# Editing a nanobody against DNA polymerase III subunit epsilon

This site mixes charged side chains, aromatic rings and exposed backbone across helices, a strand and loops. A binder must cover the nonpolar parts while giving polar groups partners to replace the water they lose. The target is bacterial DNA polymerase III subunit epsilon, the proofreading subunit of the replicative polymerase. All structures and outcomes here are computed predictions, and none has been checked by experiment.

Target sequence: MRQVVLDTETTGLEPELNHRVIEIGCVELLNRRATGRTFHRYLNPEREIDDGALAVHGISRTDLDGQPRFADIAEELLAFLSGAELVIHNAAFDVAFLDAELARLPGEPRQVASVCQVLDTLALARELHPGQRNSLDALCKRYDVDNSARELHGALLDARILADVYLAMTGGQSALPLAEHEPARAPDGTRPARVLVRAAVPLPVPAASAEELQAHEAMLALITKVSGGRCLWANQAREASGARPQQAPEPQRSSA

Starting nanobody: EVQLVESGGGLVQAGGSLRLSCAASGFTISGNMMYWYRQAPGKEREWVAAIYDDGSTSYADSVKGRFTISRDNSKNTVYLQMNSLKPEDTAVYYCNVMDLFREPRPKGYWGQGTQVTVSS

Numbering is sequential along each chain, rather than following an antibody scheme. Each step edits the baseline, the best design so far.

## Step 1: Y52L/D53E/S58H

In the binder's CDR2, Y52 lies against target R41 and hydrogen-bonds to it, D53 hydrogen-bonds to target H40, and S58 grazes target E76. After these edits, the binder is predicted to bind more loosely, so the baseline stays.

The variant cannot be placed reliably, leaving its contacts unknown. Losing the tyrosine ring or lengthening the acid beside target H40 could each spoil the fit.

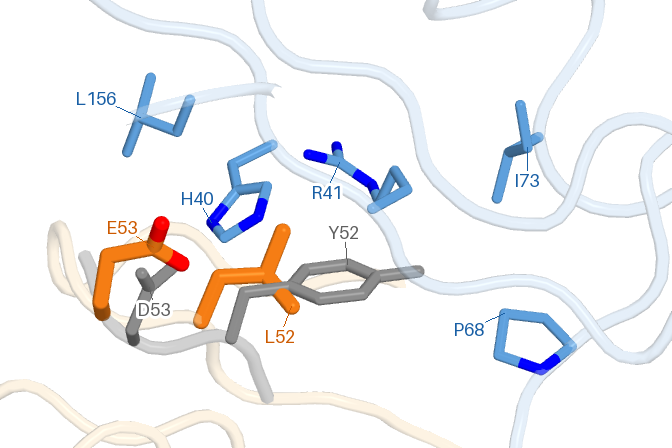
Y52L and D53E near target H40, R41 and P68, with old side chains gray, new ones orange and target residues blue. Each close-up shows one of several predicted models, with close polar atoms joined by dashes; a bond that most other predictions lack is treated as absent in the text.

## Step 2: D54N/S58N

Binder D54 and S58, both in CDR2, make only marginal contact with target T38 and E76, respectively. Predicted engagement of the target by this variant wanes, and the pair is dropped.

No dependable geometry emerges to explain the loss. One edit removes a charge and the other adds bulk, but their effects cannot be separated.

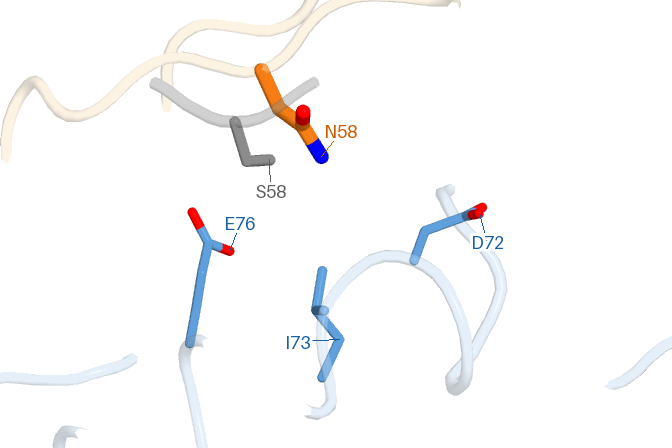
S58N near target D72, I73 and E76.

## Step 3: P104L/P106I

In CDR3, binder P104 brushes target L152, and binder P106 sits lightly against target Y42 and D63. Carrying both edits, the binder forms a modelled interaction weaker than that of the baseline, which stands.

The new contacts are unresolved. Proline restricts the backbone, so these residues may matter more for shaping the loop than for touching the target.

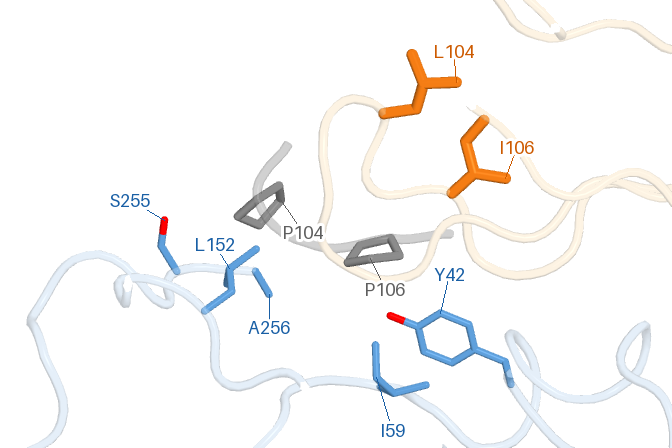
P104L and P106I, overlaid on the baseline pose, near target Y42, I59 and L152.

## Step 4: S56R/T57V/S58E

Along CDR2, binder S56 just reaches target R41, while binder T57 and S58 skim target E76. It would seem that these edits leave predicted affinity lower, and none is kept.

The binding mode is uncertain, but repulsion is plausible: the edits put an arginine near target R41 and a glutamate near target E76.

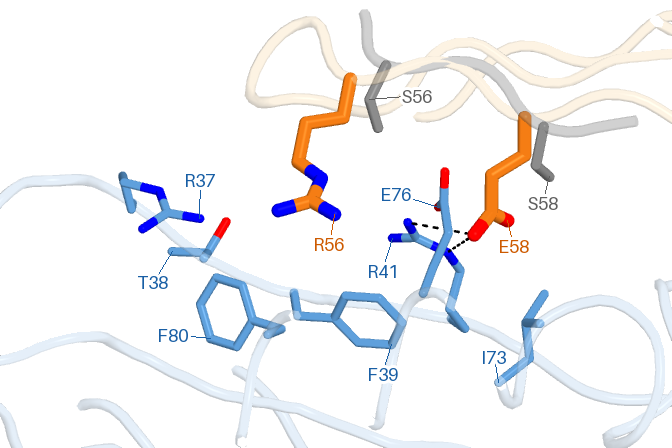
S56R and S58E near target T38, R41 and E76.

## Step 5: S58H/M98Y

Binder S58 lies at the edge of target E76, and M98 in CDR3 rests on target Y42 and Q67. When binding is computed, the pair hurts it, leaving the baseline unchanged.

No trustworthy pose results. A rigid tyrosine may not fit where flexible methionine does, although S58H, shared with step 1, could also be responsible.

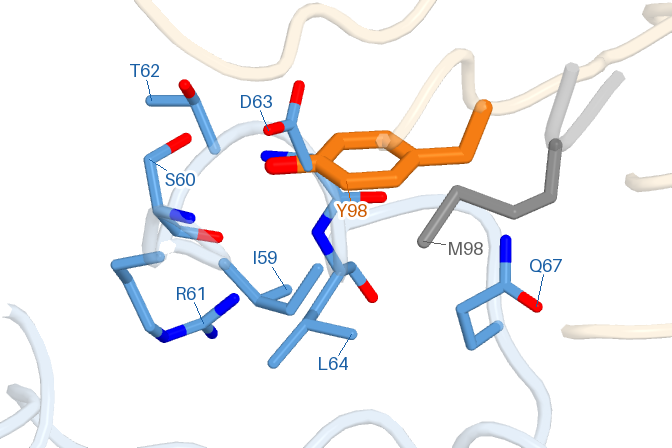
M98Y, overlaid on the baseline pose, near target I59, D63 and Q67.

## Step 6: Y35R/D53E

Binder Y35 in CDR1 covers target Q67 and P68 and hydrogen-bonds to the glutamine, while binder D53 bonds to target H40. After these edits, the binder is expected to bind more loosely, and both are discarded.

Where the new side chains settle is unclear. Arginine may be costly to bury against this uncharged patch, and glutamate may overreach target H40.

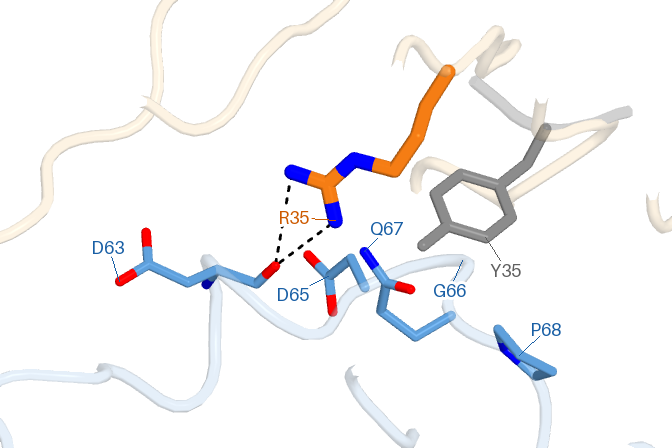
Y35R near target G66, Q67 and P68.

## Step 7: M33Y/Y52D/T57K

Binder M33 in CDR1 nestles against target H40 and Y42. Binder Y52 engages target R41, and binder T57 grazes target E76. Modelled engagement by this variant weakens, so the baseline holds.

The complex is too uncertain to read. Aspartate could in principle pair with target R41, but it gives up a broad ring, and tyrosine at position 33 may crowd the target's own rings.

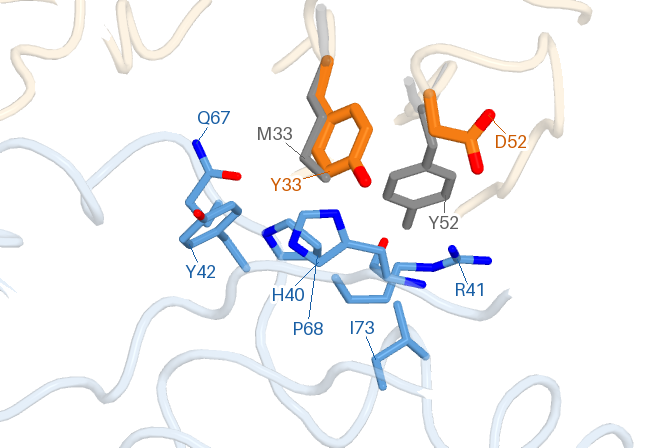
M33Y and Y52D, overlaid on the baseline pose, near target H40, R41 and Y42.

## Step 8: S56D/N96T

Binder S56 makes slight contact with target R41, and N96 in CDR3 sits against target G66. With this pair, the predicted interaction is weaker than the baseline's, and the variant is set aside.

No reliable structure shows whether the aspartate reaches target R41. Their charges are complementary, so the cost may lie with the branched threonine fitting poorly against target G66.

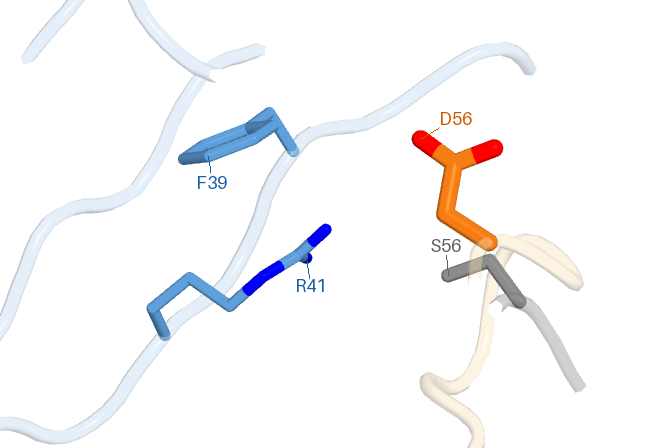
S56D near target F39 and R41.

## Step 9: M33N/D53L/S58R

Binder M33 contacts target H40 and Y42, binder D53 hydrogen-bonds to that same histidine, and binder S58 brushes target E76. The edits appear to leave computed affinity lower and are not carried forward.

The new contacts cannot be assigned. Leucine cannot make the aspartate's hydrogen bond, and asparagine offers less nonpolar surface than methionine, so the hold on target H40 may suffer from both.

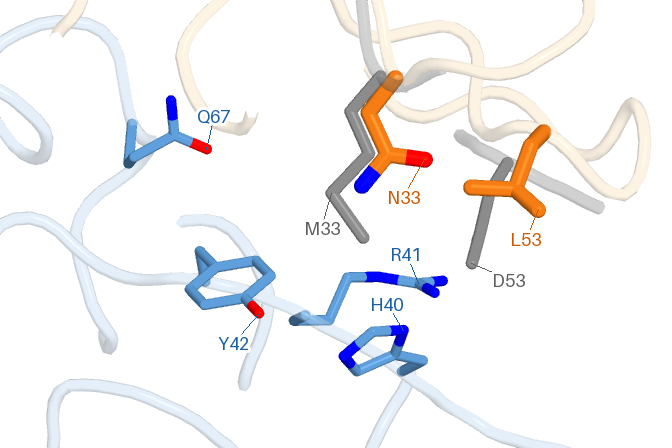
M33N and D53L, overlaid on the baseline pose, near target H40, R41 and Y42.

## Step 10: M33F/M98L/G108N

Binder M33 and M98 both lean on target Y42, and also touch target H40 and Q67, respectively. The backbone of G108 in CDR3 hydrogen-bonds to target D63. On evaluation, these edits hurt predicted binding, and the baseline remains.

The variant finds no convincing placement. The methionines may adapt to this surface better than their stiffer replacements, and glycine may allow a backbone shape that asparagine disfavors.

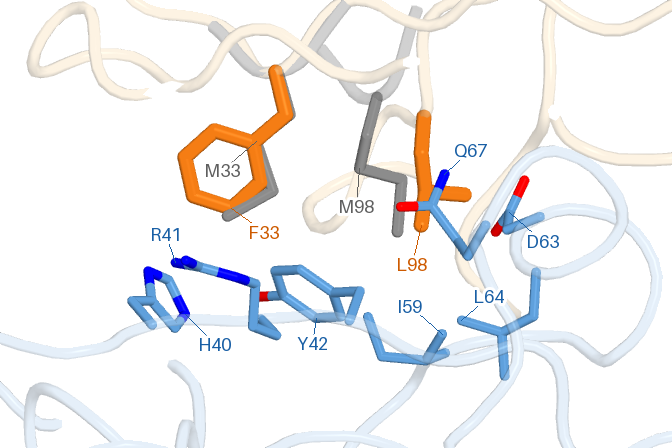
M98L and M33F, overlaid on the baseline pose, near target H40, Y42 and Q67.

## Step 11: Y52H/P104L

Binder Y52 supplies packing and a hydrogen bond to target R41, while binder P104 only skims target L152. After these edits, the binder is predicted to hold more loosely, so neither is retained.

The pose is again uncertain. Histidine's smaller ring may cover target R41 less well, or losing the proline may loosen CDR3.

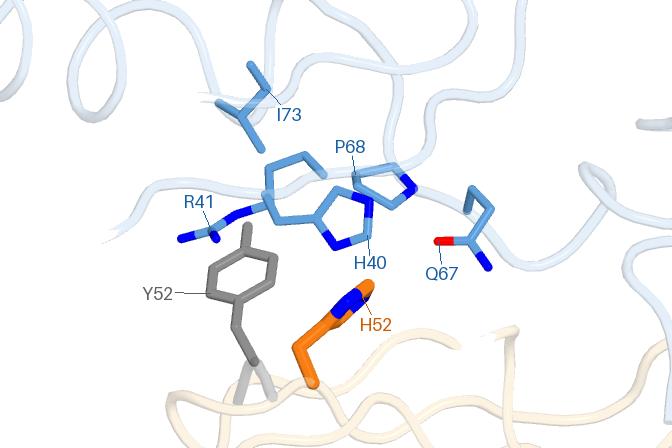
Y52H near target H40, R41 and P68.

## Step 12: Y52W/T57I/E103R

Binder Y52 lies against target R41 and bonds to it, binder T57 grazes target E76, and E103 in CDR3 has no consistent target contact. Predicted engagement by this variant intensifies, and it becomes the baseline.

Binder W52 gives up the hydrogen bond but spreads across target R41, P68 and I73. Binder R103 forms a salt bridge with target E151. Binder I57 still only brushes target E76, while the unedited S58 gains a hydrogen bond to it. Broader packing and the new charge pair probably both help, though no edit is isolated. A preference for a large ring at position 52 would also fit the losses with leucine, aspartate and histidine.

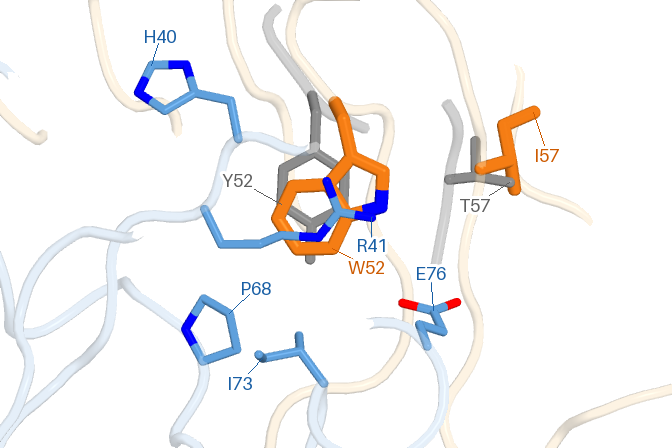
Y52W and T57I near target R41, P68, I73 and E76.

## Step 13: M34A/Y35S

In CDR1, binder M34 makes no lasting target contact, while binder Y35 rests on target Q67 and P68 and hydrogen-bonds to the former. Carrying both edits, the binder forms a modelled interaction stronger than the baseline's, and both are carried forward.

Binder A34 stays off the target, and binder S35 hydrogen-bonds to the backbone of target G66. Framework Y37 loses its own bond to that backbone, and binder W52 loses contact with target I73. A small polar side chain may let the target loop settle more comfortably, but the contacts alone do not explain the gain.

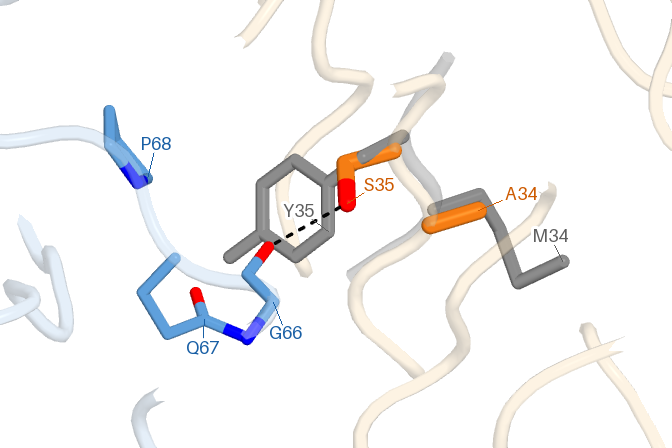
Y35S and M34A with target G66, Q67 and P68.

## Step 14: D54N/S56D

In CDR2, binder D54 and S56 only just reach target T38 and R41, respectively. It would seem that this pair leaves predicted affinity far higher, and it joins the baseline.

Binder N54 hydrogen-bonds to both the backbone and side chain of target T38, and binder D56 forms a salt bridge with target R41. Unlike aspartate, asparagine can donate hydrogen bonds, and the negative charge now sits beside a positive partner, which probably accounts for the gain. Each edit also appears in a losing variant, in steps 2 and 8. The difference may come from their companions there, from the changed baseline, or from a need to occur together.

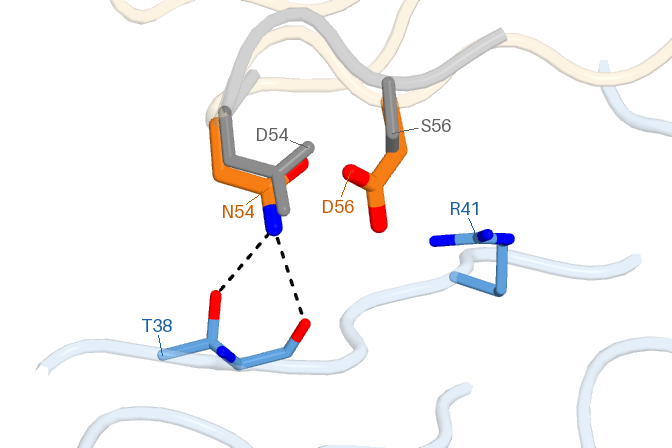
D54N and S56D near target T38 and R41.

## The resulting design

The best design is that of step 14, carrying M34A/Y35S/Y52W/D54N/S56D/T57I/E103R. It is predicted to bind far better than the start, and its interface is modelled with confidence.

Final nanobody: EVQLVESGGGLVQAGGSLRLSCAASGFTISGNMASWYRQAPGKEREWVAAIWDNGDISYADSVKGRFTISRDNSKNTVYLQMNSLKPEDTAVYYCNVMDLFRRPRPKGYWGQGTQVTVSS

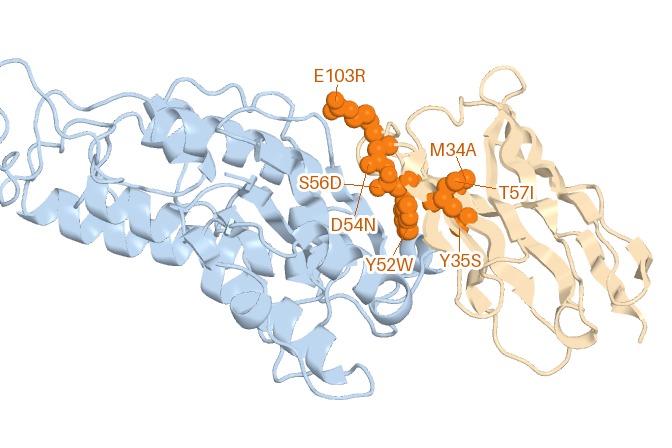
The whole final complex, with the target pale blue, the binder pale orange and side chains that differ from the start as orange spheres.

## What this target wants from a binder

The predictions favor a CDR2 matched to the target's strand: a large aromatic at position 52 over target R41 and P68, aspartate at 53 for target H40, an amide at 54 for target T38, and an acid at 56 for target R41. They also favor small hydroxyl side chains at 35 and 58, for the target's G66 backbone and E76, and a positive residue at 103 opposite target E151.

Retained residues carry the rest of the modelled interface. Binder M33, M98 and L100 surround target Y42 with nonpolar side chains. Framework Y37, W47 and W110, together with N96 in CDR3, cover the target from D65 to P68 and at D72. Binder R105, P106 and G108 meet target G58, I59 and D63, respectively.

The predictions disfavor variants that place like charges beside target R41 or E76, shrink the ring at binder position 52, enlarge S58 or put arginine at 35. The same holds for those replacing binder M33, D53, N96, M98, G108 or the CDR3 prolines. Every step combines edits, so these preferences are inferences, and an edit from a losing combination can still belong in a better design.